User: The target is a hemerythrin-like domain-containing protein.

Target sequence: MREYRQAKEKLDSLIFAIWLNNSLNNNVCDYSVIREEMNDIIVPYVYRKELDDVIAAVNLMISSEPTVRQEHNEILFKRLLDLYARLAGHLAVENYLLAKIY

Starting minibinder: MEELSISEELKEIVRNLKEILERVKEFLENGPDDLEEVYEIFDEATRDLADQLLGMFRIERRVYVEGEPLSPEEEELLKEAWRIFREIERAIFQ

Modelled complex:
């Protein structure tokens, strides 16, 4: 389904952006914009918890004091990867089954 | 027991990614038709994949905390890990 593929593409870009921000020790990400993007993402209902966990981690980043910001960044990255794994697995199944349709 | 060196951890990540890729290719050729089994197989593969990415992220965190950059060998291992990751995605999402 195209909306889940679009959601995965957004996650890929965000994971890369968070990775780059961490490697450069640079706060170039606008976490309020990221929260809005995550609120608009459409995922299978069974993965709603993983999406909610990402949004909670983004809220932590928005409210972070500098001394804990890197710790909260790791939490966000882990939650992004949890959601990525769920959505990627779902899309992999869809692609696999479509390839077997006659 | 002492923790693995960064080089040893990266070698393990590359090995694990290669194993994930081989497992995925085998399932694409000879996998089952049972929907629940297919979901379990790919869910496990993508969770394993995400675990390797988290390991790579944590290695960069340790370098930052300890203030030592990756060696040229370690940078090549990380580049190899990313290449295999992209190959796994191409296999799954083509």
């Amino acid at each position: 389904m195209r909306e889940y593929r679009q959601a995965k593409e957004k996650l890929d870009s965000l994971i890369f952006a968070i990775w780059l921000n961490n490697s450069l020790n640079n706060n170039v990400c606008d976490y309020s914009v990221i929260r809005e993007e995550m609120n608009d993402i459409i995922v299978p209902y069974v993965y709603r918890k993983e999406l909610d966990d990402v949004i909670a981690a983004v809220n932590l980043m928005i409210s972070s004091e500098p001394t804990v910001r890197q710790e909260h960044n790791e939490i966000l990255f882990k939650r992004l990867l949890d959601l990525y794994a769920r959505l990627a697995g779902h899309l992999a199944v869809e692609n696999y089954l479509l390839a077997k349709i006659y | 027991m002492e923790e693995l060196s960064i080089s040893e951890e990266l070698k393990e990540i590359v090995r694990n990614l290669k194993e994930i890729l081989e497992r995925v290719k085998e399932f694409l050729e000879n996998g089952p038709d049972d929907l629940e089994e297919v979901y379990e197989i790919f869910d496990e593969a993508t969770r394993d994949l995400a675990d390797q990415l988290l390991g790579m992220f944590r290695i960069e965190r340790r370098v930052y905390v300890e203030g030592e950059p990756l060696s040229p060998e370690e940078e090549e291992l990380l580049k190899e890990a990313w290449r295999i990751f992209r190959e796994i995605e191409r296999a799954i999402f083509q």

Model: All structures and binding effects here are computed, not measured.

User: Is the binder with V38I and E89Q predicted to bind more tightly than the starting design?

Model: No, predicted binding is weaker. Binder I38 meets target V93 and Y96 just as valine does. Binder Q89 keeps the hydrogen bond to target Y84 and escapes the like charge of D12, but loses the salt bridge to K8. That loss may explain the drop, though the swaps come together. Neither is kept.

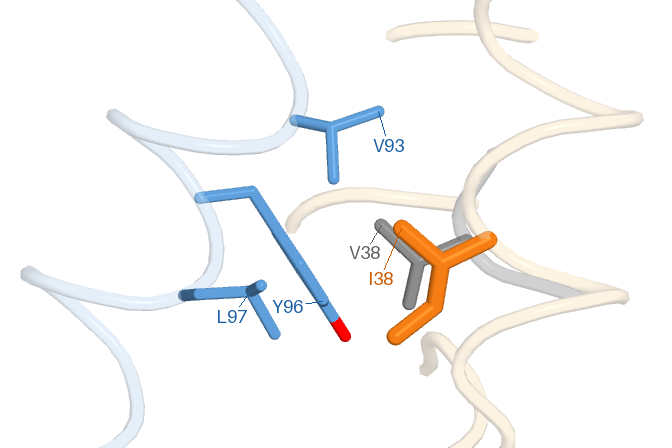
V38I beside target V93, Y96 and L97, with the old side chain gray, the new one orange and target residues blue. The close-ups each come from a single predicted structure, whose polar contacts are dashed; the description keeps to bonds found in a majority of the models.

User: Would you label L54F a gain, a loss or neutral?

Model: A predicted gain. In the binder's second helix, L54 rests against target K78 and L81. Phenylalanine keeps both and reaches target E74, while binder L53 gains contact with target Y84. The larger ring probably covers this surface more fully. This design becomes the running best.

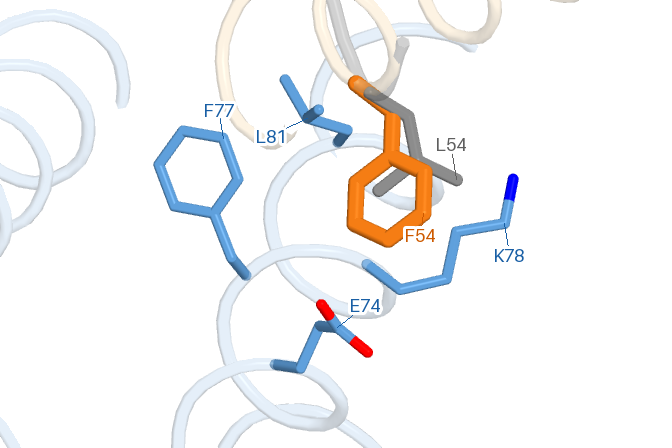
L54F beside target E74, F77, K78 and L81.

User: Briefly: W82V with E89F, and binding?

Model: They greatly impair predicted binding and are dropped. In the binder's third helix, W82 lies against target F16 and W19, which valine fails to reach. Binder F89 only grazes target K8 and Y84, losing glutamate's salt bridge and hydrogen bond. Either the lost aromatic packing or the lost polar bonds could be responsible.

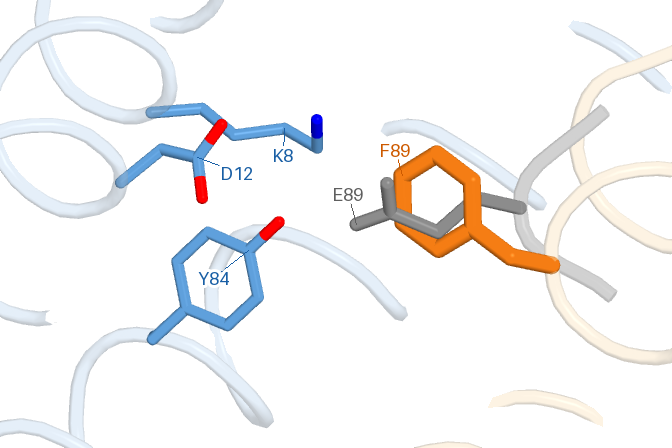
E89F beside target K8, D12 and Y84.

User: Does the T46I design bind more tightly than the running best?

Model: No, modelled binding is weaker, so T46 stays. This second-helix threonine hydrogen-bonds to the backbone of target A85 and nestles against A85, A88 and G89. Isoleucine has no hydroxyl and touches only A85, suggesting that this close approach suits a small polar side chain.

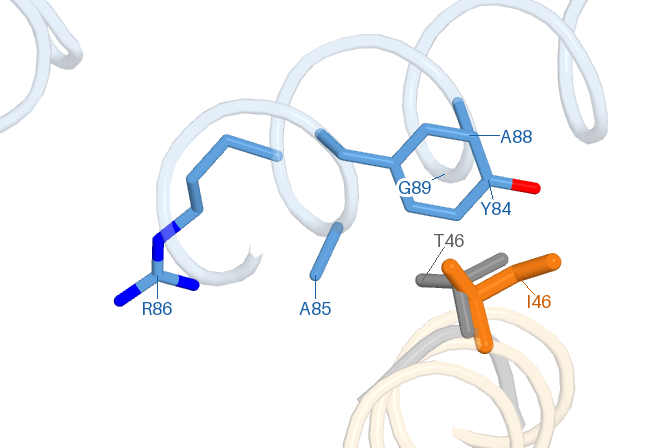
T46I beside target A85, A88 and G89.

User: Is D43G a gain, a loss or neutral?

Model: Neutral, by prediction. Glycine removes the second helix's salt bridge to target R86, and binder R47 stops leaning on that arginine too. The bridge appears dispensable, but the swap is not kept.

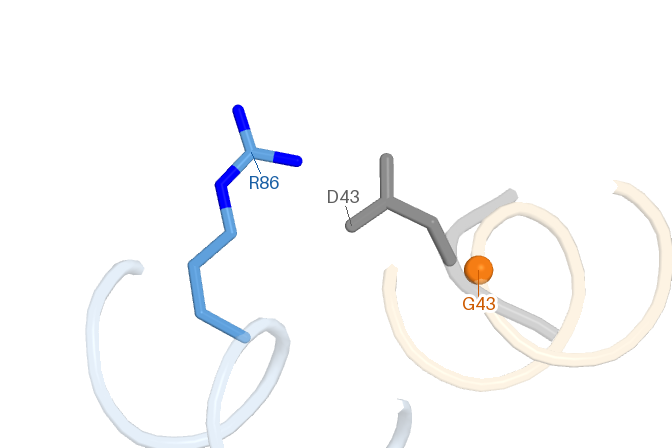
D43G beside target R86.

User: What do R47E and Y64F do to binding?

Model: They have no predicted effect. Binder E47 removes a like-charge pairing with target R86 but makes only faint contact there. Binder F64 touches target S23, L24 and N25, where tyrosine meets just L24. Binder R61 gains a hydrogen bond to the backbone of target N22, while binder F93 loses its backbone bond to target N95. These changes may cancel, and the running best stands.

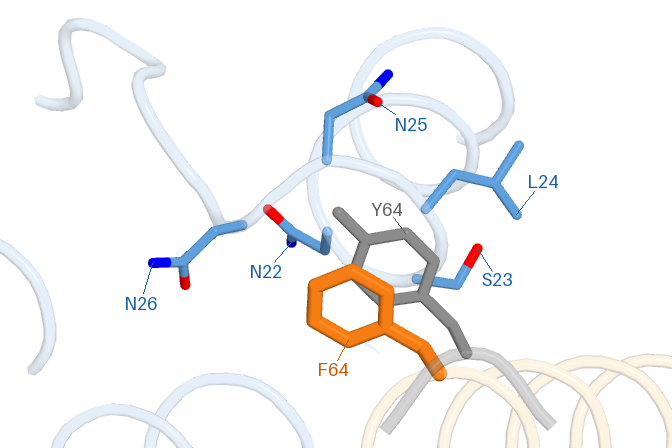
Y64F beside target S23, L24 and N25.

User: Does D33Y make binding tighter?

Model: No, computed binding is essentially unchanged, and D33 stays. This binder loop residue brushes target K100, whereas tyrosine brushes Y96. Binder G31 and P32 lose their backbone hydrogen bonds to target Y96, apparently at little net cost.

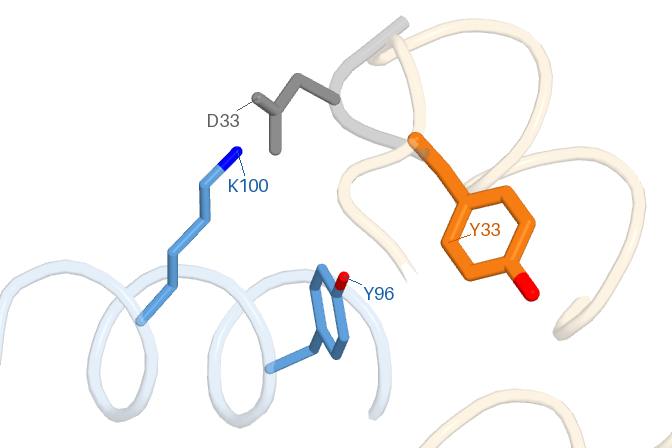
D33Y beside target Y96 and K100.

User: How would you label A50V?

Model: A large predicted loss, so A50 stays. In the binder's second helix, alanine touches target L81, and valine adds A85. However, binder T46 loses contact with target A88 and G89, and binder R47 no longer rests on target R86. The branched side chain probably wedges the helices apart.

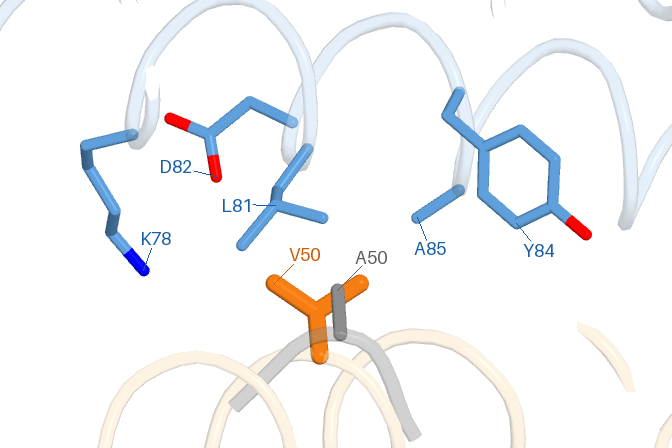
A50V beside target L81 and A85.

User: Briefly: R47E alone, and binding?

Model: No predicted effect, and it is not kept. Binder R47 lies against target R86 despite their shared charge, while glutamate only skims target A85 and R86. Relief from repulsion may be offset by lost packing.

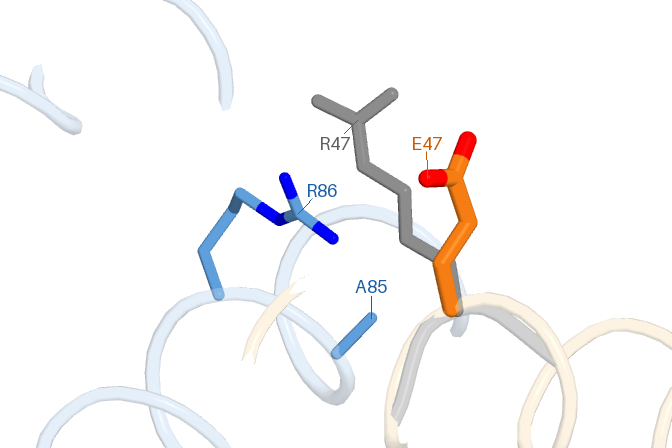
R47E beside target A85 and R86.

User: Does the design with R61Q and I92L bind more tightly than the running best?

Model: Yes, it is predicted to bind more tightly. Binder Q61, in the second helix, hydrogen-bonds to target Q70 as arginine does. Binder L92, in the third, retains isoleucine's contact with target A92 and its backbone hydrogen bond to N95. Binder F93 gains contact with target A92, but such similar contacts do not clearly explain the gain, and neither swap can be credited alone. Both join L54F in the running best.

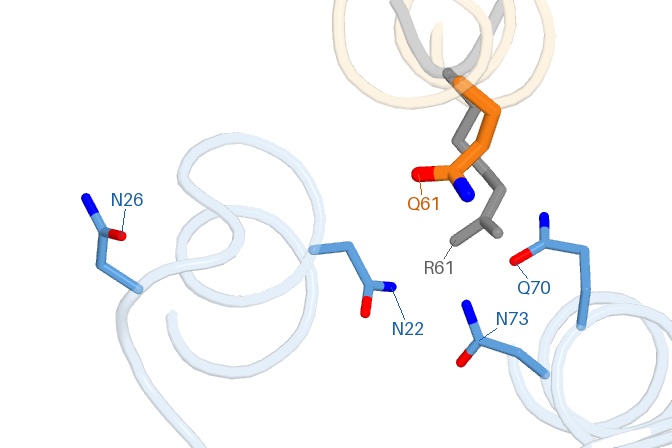
R61Q beside target N22, N26, Q70 and N73.

User: Gain, loss or neutral for A50I with E89Y?

Model: A large predicted loss, and both are dropped. The binder cannot be placed reliably on the target, so its new contacts are unknown. Isoleucine may crowd the space by target L81, as valine seems to, and tyrosine cannot form glutamate's salt bridge to target K8.

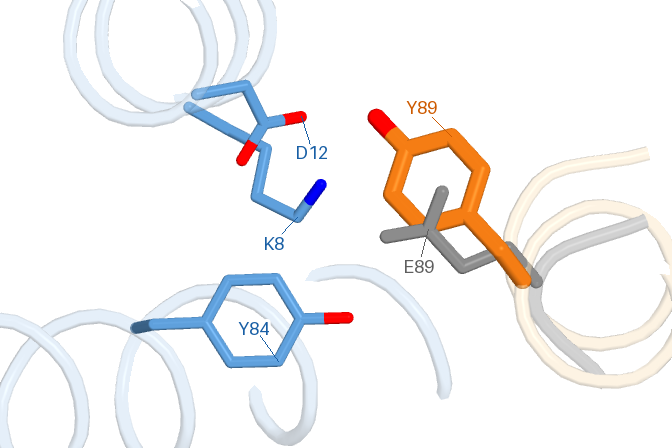
E89Y, with the variant laid onto the earlier design's pose, beside target K8, D12 and Y84.

User: What does E60N do to binding?

Model: Essentially nothing in the prediction, so E60 stays. This second-helix glutamate hydrogen-bonds to target W19 and S23. The shorter asparagine loses the bond to W19 but still lies against its ring and bonds to S23, which may suffice.

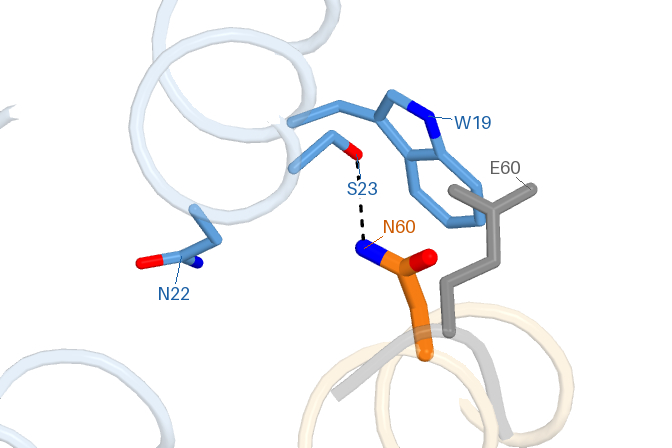
E60N beside target W19, N22 and S23.

User: Does the E19D design bind more tightly?

Model: No, expected binding is about the same. Neither side chain at this position in the binder's first helix makes lasting contact with the target. The running best stands.

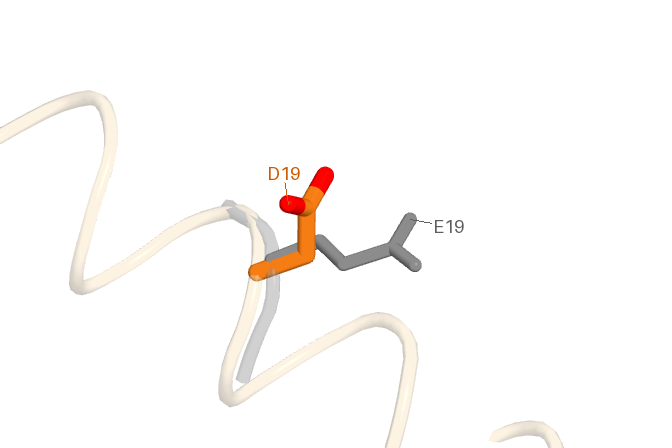
E19D, with no target residue near enough to draw.

User: Which label fits L28K?

Model: Neutral, as modelled, and it is not kept. Binder L28, in the first helix, grazes target Y96, and lysine grazes N95 and Y96. Such marginal contact probably explains why a charge is tolerated.

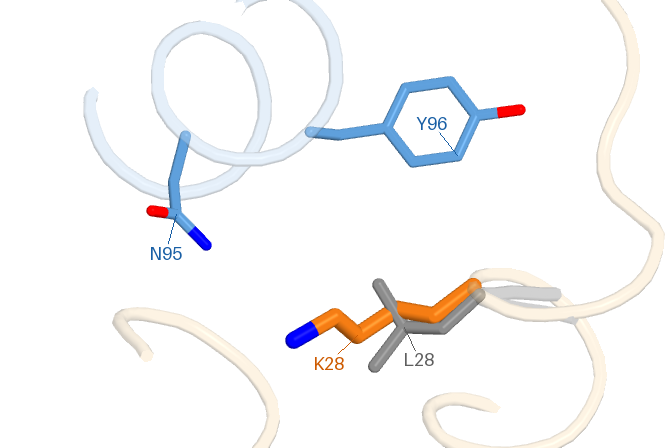
L28K beside target N95 and Y96.

User: Briefly: V38I with G55A, and binding?

Model: No predicted effect, and neither is kept. In the binder's second helix, I38 preserves valine's contacts with target V93 and Y96, while position 55 has no stable target contact either way. This points to E89Q as the likelier cause of the first design's loss, although the backgrounds differ.

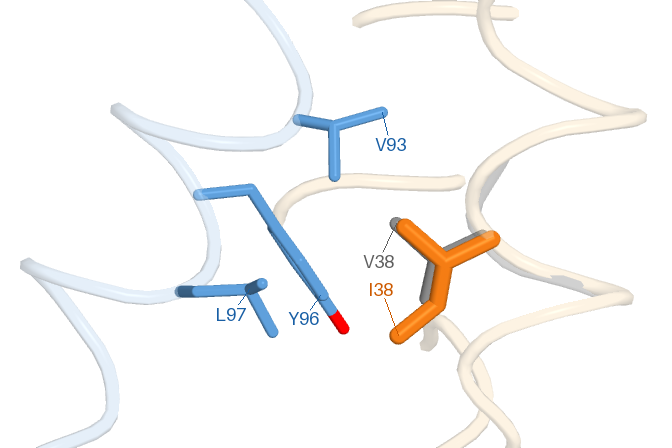
V38I beside target V93, Y96 and L97.

User: Do Y39R and E60N together tighten binding?

Model: No, predicted binding is essentially unchanged, so neither is carried forward. Binder Y39 rests on target V93, whereas arginine only skims target Y47, H90 and V93. Binder N60 again keeps its contact with target W19 and its bond to S23. Salt bridges from binder D43 and D51 to target R86 and K78 disappear, perhaps offset by new packing such as binder L78 against target W19.

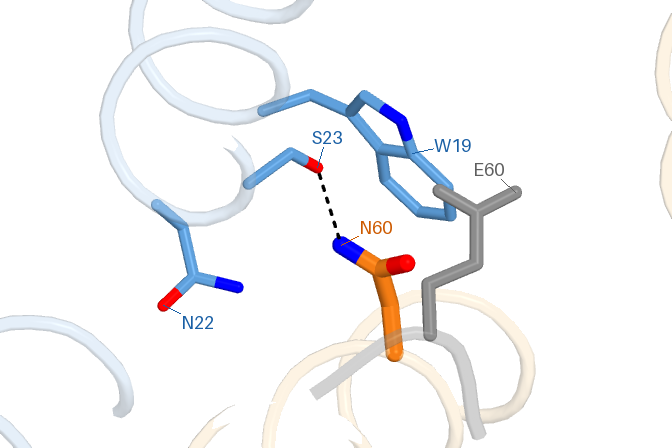
E60N beside target W19, N22 and S23.

User: Which design is best overall?

Model: The one carrying L54F, R61Q and I92L. It is predicted to bind better than the start, with a confidently modelled interface.

Its sequence: MEELSISEELKEIVRNLKEILERVKEFLENGPDDLEEVYEIFDEATRDLADQLFGMFRIEQRVYVEGEPLSPEEEELLKEAWRIFREIERALFQ

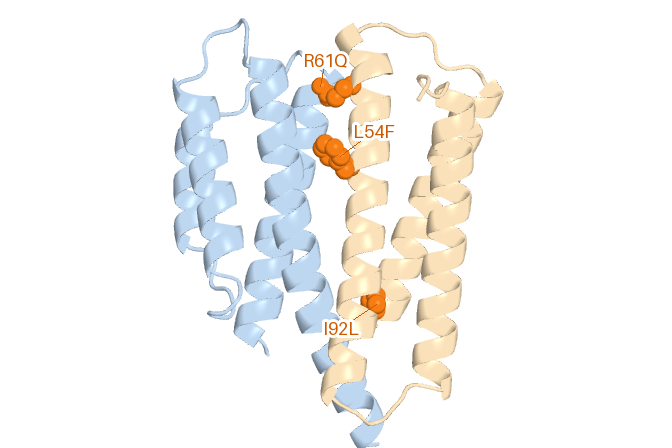
The whole final complex, with the target pale blue, the binder pale orange and the L54F, R61Q and I92L side chains as orange spheres.

User: What does this target want from a binder?

Model: The predictions favor a second helix that fits closely against target L81 through G89, with a small hydrogen-bonding threonine at binder position 46 and alanine at 50. Bulk is welcome at binder position 54, where phenylalanine lies over target K78 and L81. Binder F42, F57 and F93 add aromatic contacts, though no swap tests them.

On the less direct evidence of paired swaps, the predictions also favor a large aromatic at binder position 82 against target F16 and W19, glutamate at binder position 89 for target K8 and Y84, and binder Q61 together with L92.

The swaps tried at binder positions 19, 28, 33, 39, 43, 47, 55, 60 and 64 make little predicted difference. The changes to avoid are larger, branched hydrophobic side chains at binder positions 46 and 50 and, probably, shrinking W82 or removing the charge of E89.